# Mutating an antibody Fv against an archaeal helix-turn-helix protein

The target was the helix-turn-helix type 11 domain-containing protein from Candidatus Aenigmatarchaeota archaeon.

Target sequence: MVVFSLDKTIKVLIALARERLTKKQKLILRYLRDNHENITVTSLVPVLSEKLNCSESAVWNNLRSLRKASLVSYGCLDSKGIPAKLTDFGEIVSRELEVRV

Starting Fv, numbered sequentially along each chain: VH: EVQLVESGGGLVQPGGSLRLSCAASGFTISNYYIHWVRQAPGKGLEWVGLIDPKDGETIYDPKFQDRATISADNSKNTAYLQMNSLRAEDTAVYYCARFALPHFDYWGQGTLVTVSS VL: DIQMTQSPSSLSASVGDRVTITCRASRDIGKSLNWYQQKPGKAPKVLIYYAGYRKEGVPSRFSGSGSGTDYTLTISSLQPEDFATYYCLQMYSDVNTFGQGTKVEIK

All structures and binding effects described here were computed rather than measured.

## Round 1: VH L101Y / VL Y53F

The way I see it, VH L101Y / VL Y53F was a loss for predicted binding. In the starting design, my first reference, VH L101 in CDR-H3 rested against target T9, I10 and F89. VL Y53 in CDR-L2 lay along target E91, I92 and R95 and hydrogen-bonded to target E96.

The variant could not be placed reliably on the target and was dropped. Tyrosine may have been too bulky for the leucine's site, but this pair alone could not separate the two mutations.

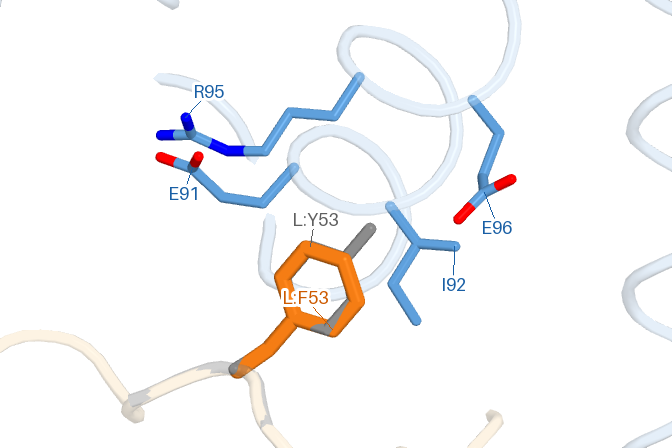
VL Y53F overlaid on the earlier pose near target E91, I92, R95 and E96, with the old side chain gray, the new one orange and target residues blue. Only one of the repeated predictions is pictured each time, with dashes for its possible hydrogen bonds; the description keeps to bonds found in a majority of the models.

## Round 2: VL D94N

Adding VL D94N to the binder was predicted to make binding tighter. This CDR-L3 position made the same backbone-to-backbone hydrogen bond with target F4 before and after, so the contacts did not explain the gain. Possibly a neutral amide was easier than a charged carboxylate to accommodate beside the target's hydrophobic N-terminus. The variant became the reference.

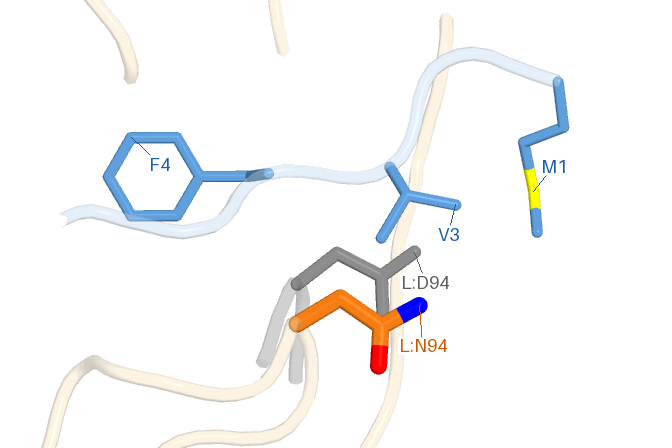
VL D94N beside target M1, V3 and F4.

## Round 3: VL Y53F

Introduced on its own, VL Y53F left the predicted affinity about the same. Phenylalanine covered target E91, I92 and R95 as tyrosine had, and the current reference showed no hydrogen bond from this position to target E96 anyway. The hydroxyl looked dispensable, making VH L101Y the likelier culprit in round 1, although the background differed. The reference kept its tyrosine.

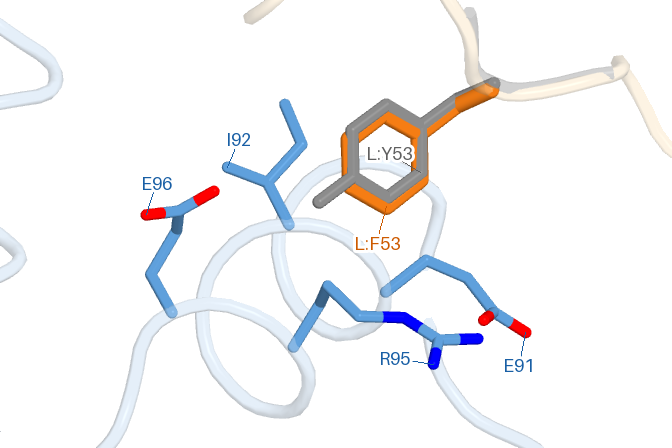
VL Y53F with target E91, I92, R95 and E96.

## Round 4: VH D52N/A100K

I read VH D52N/A100K as a gain for modelled binding. Neither position 52 in CDR-H2 nor position 100 in CDR-H3 touched the target consistently, before or after. Elsewhere, VL N94 lost its backbone-to-backbone bond with target F4.

The contacts therefore offered no explanation. Both mutations made the Fv more positive, which might suit the acidic stretch around target D88 and E91, but neither could be credited individually. Both were carried forward.

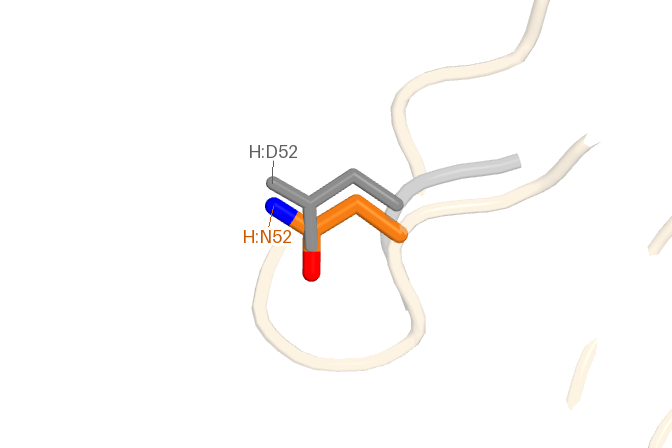
VH D52N, with no target residue close enough to draw.

## Round 5: VL Y49F

With VL Y49F added, binding was expected to be essentially no different. This framework tyrosine leaned on target D88 and I92 and hydrogen-bonded to the backbone of that aspartate. Phenylalanine gave up the bond but preserved the packing, suggesting that the ring did most of the work. The mutation was not kept.

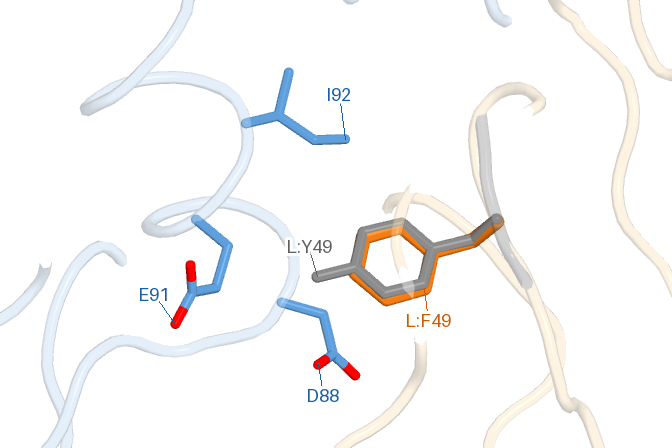
VL Y49F near target D88, E91 and I92.

## Round 6: VL Y49R

Placed in the reference, VL Y49R gave a predicted affinity that was severely compromised. Arginine formed salt bridges with target D88 and E91, and VL K31 gained one with target E96. However, the position lost its contact with target I92, and both it and VH H103 lost their hydrogen bonds to target D88.

Since phenylalanine had been tolerated, I inferred that charge pairing could not replace an aromatic ring against the isoleucine. Surface salt bridges often return little, because both partners must shed water to form them. The reference stood.

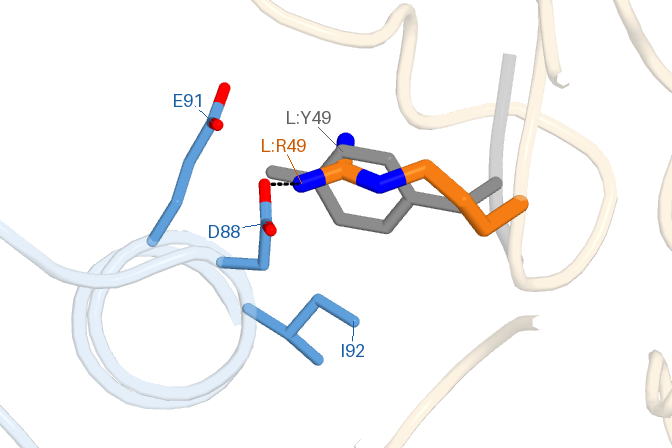
VL Y49R alongside target D88, E91 and I92.

## Round 7: VL V95T

To my eye, VL V95T was a non-event for predicted binding. Neither of these similarly shaped residues made a lasting target contact from this CDR-L3 position. VH Y33 shifted from target F4 to V3, and VL N94 stopped touching target V3, with no evident net effect. Valine stayed.

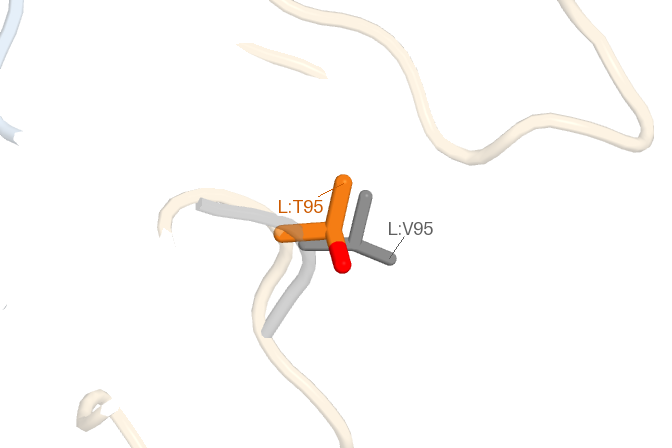
VL V95T, with no target residue within drawing range.

## Round 8: VL G52D

Adding VL G52D made no real difference to computed binding. Neither glycine nor aspartate engaged the target from this spot in CDR-L2. The loop apparently had room for a charged side chain but gained nothing from it alone, and the reference was unchanged.

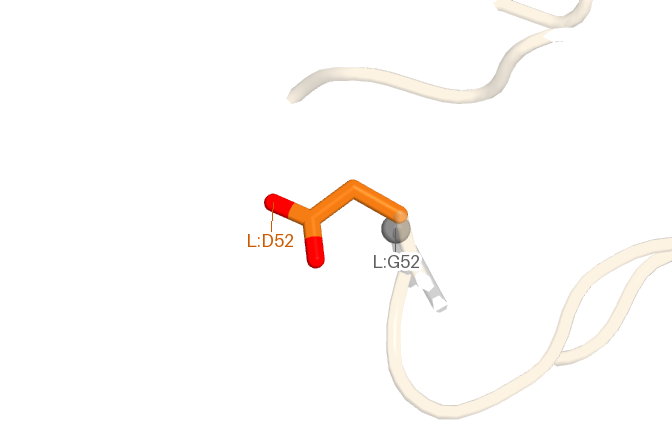
VL G52D, with no target residue near enough to show.

## Round 9: VH D55S

Introduced into CDR-H2, VH D55S gave a modelled affinity that was conserved. The position had no stable target contact with either residue, although VL N94 regained its backbone-to-backbone bond with target F4. Removing a negative charge was thus no general recipe, a caution against reading round 4 purely in terms of net charge. The mutation was left behind.

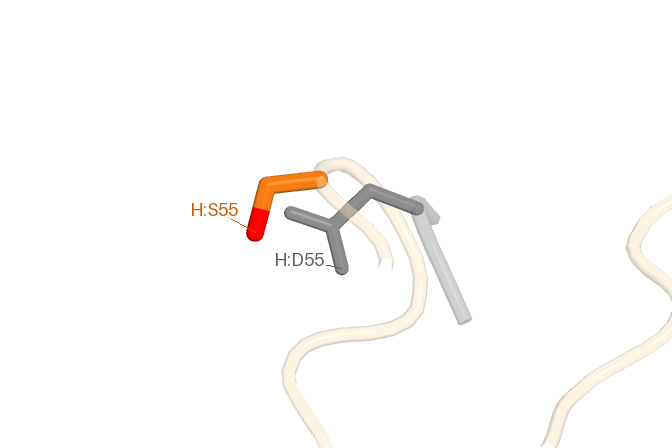
VH D55S, with no target residue close enough to appear.

## Round 10: VH F99G

As I see it, VH F99G was a large loss for predicted binding. The phenylalanine only grazed target L6, and glycine made no steady contact. Other contacts shifted, with VH Y33 moving from target F4 to V3 and VL N94 leaving target V3.

So small a direct contact hardly explained the drop. My guess is that the ring supported CDR-H3, and that glycine left a cavity and a floppier loop. The reference retained phenylalanine.

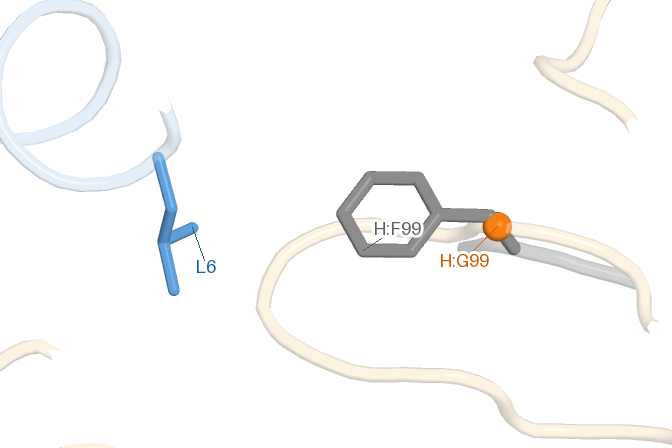
VH F99G next to target L6.

## Round 11: VL Y53T

Putting VL Y53T into the binder was predicted to make binding much weaker. In this reference, the tyrosine lay across target E91, I92 and R95 and hydrogen-bonded to target E96. Threonine merely brushed target E91 and R95, and gains elsewhere, including VH L101 against target L6, did not compensate.

Together with round 3, this suggested that the position needed a ring's reach and flat surface to cover the helix. The variant was dropped.

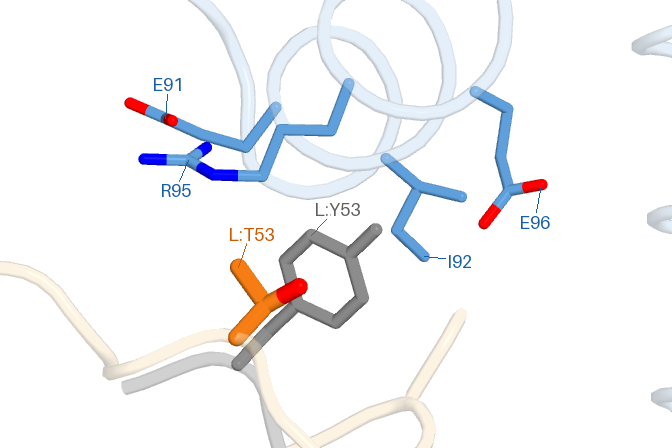
VL Y53T with target E91, I92, R95 and E96.

## Round 12: VH N52D / VL N94D

Introduced together, VH N52D / VL N94D gave a sharply reduced predicted affinity. VH N52 had no consistent target contact, whereas VL N94 had touched target V3 and hydrogen-bonded to the backbone of target F4. With both original aspartates restored, no dependable binding mode emerged.

This agreed with rounds 2 and 4 and suggested that VH A100K was not sufficient alone, though it did not reveal the cost of each reversion. Both asparagines stayed.

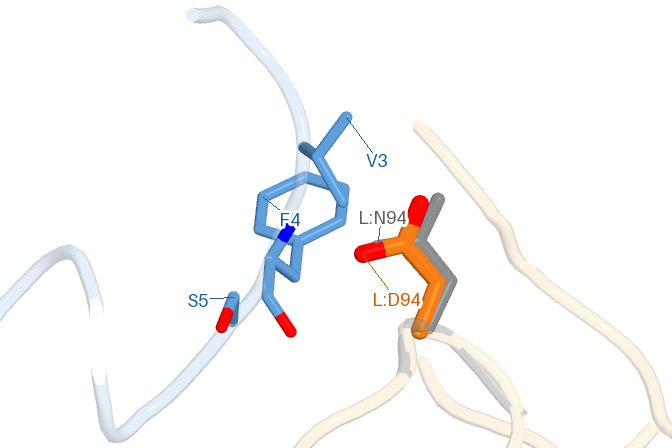
VL N94D overlaid on the earlier pose beside target V3, F4 and S5.

## Round 13: VL Y53W/Y92L

I took VL Y53W/Y92L as a major loss for computed binding. VL Y53 had covered the helix around target I92, while VL Y92 in CDR-L3 had rested on target D7 and used its backbone to hydrogen-bond with target S5.

The variant's placement was too uncertain to read new contacts. Tryptophan might have been too wide, or leucine might have unsettled CDR-L3, but neither was tested alone. Neither was kept.

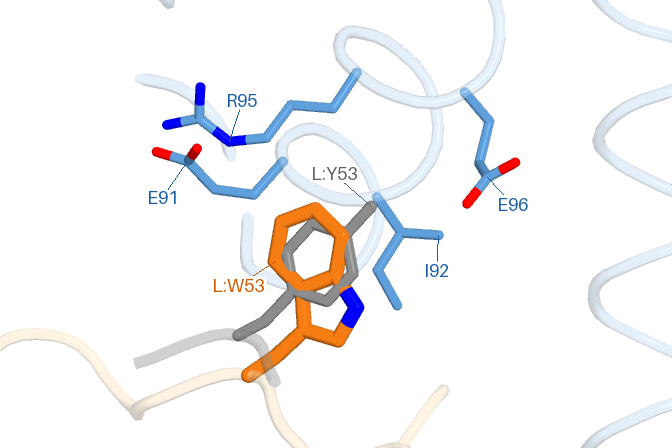
VL Y53W near target E91, I92, R95 and E96.

## Round 14: VH Y33P/L101W

Adding VH Y33P/L101W was expected to weaken binding greatly. VH Y33 in CDR-H1 had contacted target F4, and VH L101 had nestled against target T9, I10 and F89. The variant yielded no trustworthy complex and was discarded.

As in round 1, a large aromatic at VH 101 accompanied a loss, consistent with limited room there. However, proline could equally have distorted CDR-H1, so the blame remained unassigned.

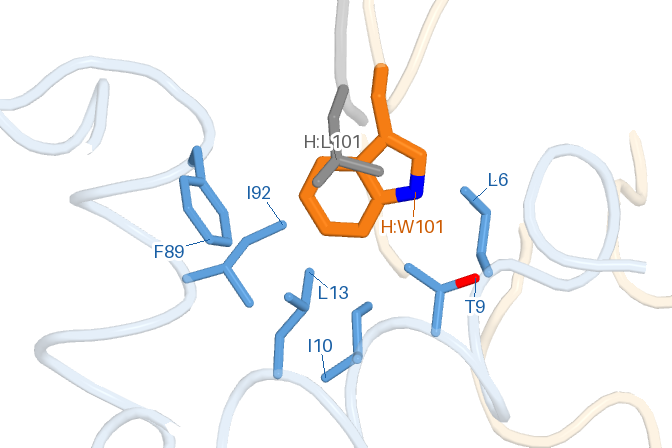
VH L101W among target L6, T9, I10, L13, F89 and I92.

## Round 15: VL A51L/G52D

Introduced into CDR-L2, VL A51L/G52D gave a predicted affinity that was improved. Neither position held a target contact before or after, but their surroundings changed. VL K31 gained a backbone hydrogen bond to target D7 and a salt bridge with target E96, and VL Y50 reached target L6. Meanwhile, VH Y33 came off target F4, VL S32 off target L6, and VL Y92 off target D7.

VL G52D alone had been neutral on the same reference, which pointed to the leucine, either by itself or in concert with the aspartate. It may have acted by repositioning neighboring loops. Both mutations entered the reference.

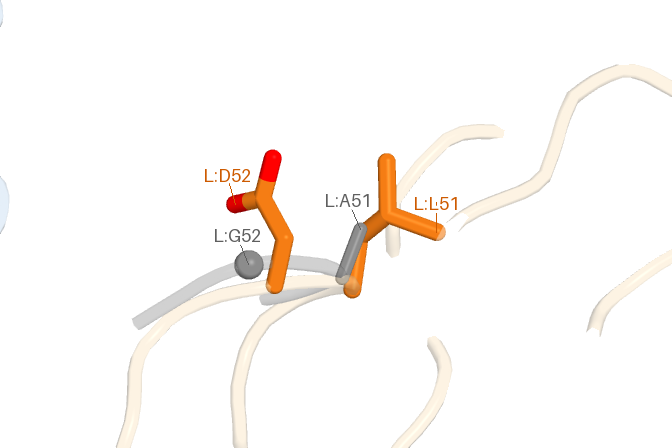
VL A51L/G52D, with no target residue close enough to draw.

## Round 16: VL Y92D

By my reading, VL Y92D was a gain for predicted binding. Tyrosine had by now retained only its backbone hydrogen bond to target S5, and aspartate bonded to that serine through its side chain. VL S93 gained a backbone-to-backbone bond with target F4, and VL K31 settled against target D7. Contacts were lost between VH F99 and target F4, VL Y50 and target L6, and VL Y53 and target E91.

A short hydrogen-bond acceptor plausibly suited this target loop better than an underused ring. The variant became the reference.

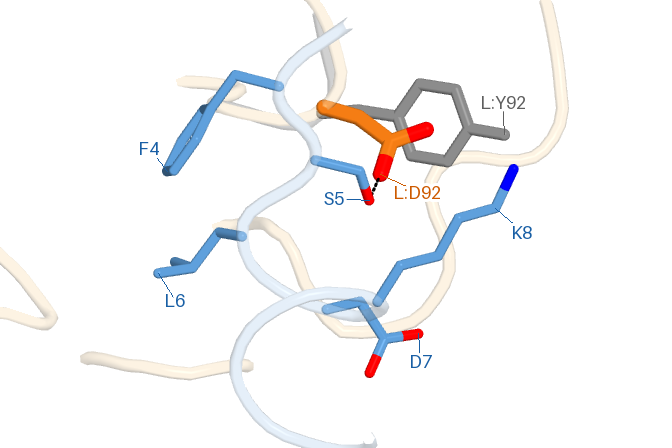
VL Y92D beside target F4, S5, L6, D7 and K8.

## Round 17: VH P102S

With VH P102S added, modelled binding became far weaker. This CDR-H3 proline had touched target L6, D88 and I92, bridging both helical segments of the site. The serine variant had no reliable placement, perhaps because it sacrificed both nonpolar surface and backbone rigidity. Proline stayed.

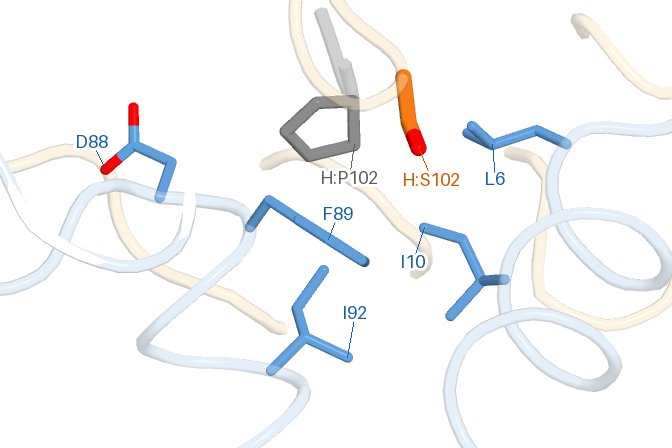
VH P102S overlaid on the earlier pose among target L6, I10, D88, F89 and I92.

## Round 18: VH P102F

Introduced at the same position, VH P102F gave a badly compromised predicted affinity. No convincing complex remained to show what replaced the proline's contacts with target L6, D88 and I92. Since both a small polar residue and a large hydrophobic one had fared poorly, proline's compact shape or constrained backbone probably mattered more than hydrophobicity alone. The reference was unchanged.

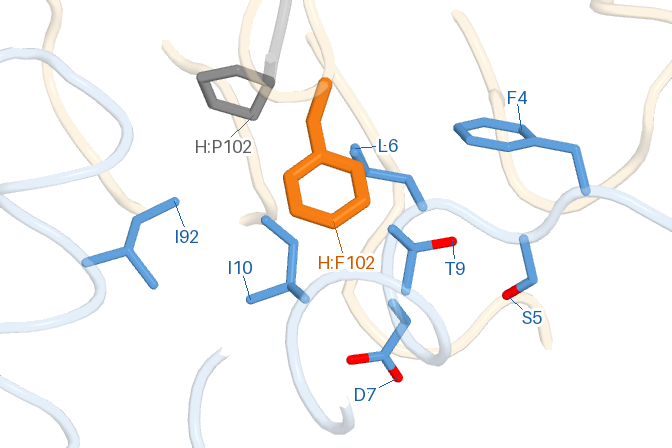
VH P102F overlaid on the earlier pose near target residues including F4, L6, I10 and I92.

## The final design

The best design was the reference from round 16, carrying VH D52N/A100K and VL A51L/G52D/Y92D/D94N. Its predicted binding was far better than that of the starting Fv, and its interface was modelled with confidence.

Final sequence: VH: EVQLVESGGGLVQPGGSLRLSCAASGFTISNYYIHWVRQAPGKGLEWVGLINPKDGETIYDPKFQDRATISADNSKNTAYLQMNSLRAEDTAVYYCARFKLPHFDYWGQGTLVTVSS VL: DIQMTQSPSSLSASVGDRVTITCRASRDIGKSLNWYQQKPGKAPKVLIYYLDYRKEGVPSRFSGSGSGTDYTLTISSLQPEDFATYYCLQMDSNVNTFGQGTKVEIK

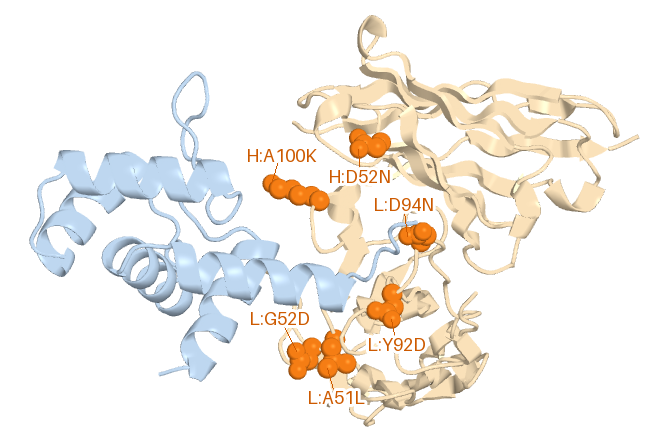
The whole final complex, with the target pale blue, the binder pale orange and side chains that differ from the start as orange spheres.

## What this target wants from a binder

The predictions favored compact nonpolar residues against the target's hydrophobic patch, with VH L101 on target I10 and F89, and VH P102 on target L6 and I92. Aromatic rings at VL 49, 50 and 53 surrounded target I92, and phenylalanine served about as well as tyrosine at VL 49 or 53. Around that core, VH H103 and VL K55 engaged target D88, while VL K31 paired with target E96.

Along the target's N-terminus, the models favored hydrogen bonding, through the backbones of VL M91 and S93 and short polar side chains at VL D92 and N94. Charge preferences were local, since aspartate helped at VL 92 while asparagine beat it at VL 94. The pairs VH N52/K100 and VL L51/D52 were also favored, despite making no steady contact.

The predictions argued against replacing VH P102, reducing VH F99 to glycine, shortening VL Y53, or trading the VL Y49 ring for salt bridges. Larger aromatics at VH 101 and VL 53 also looked risky, although they were only tried alongside other mutations.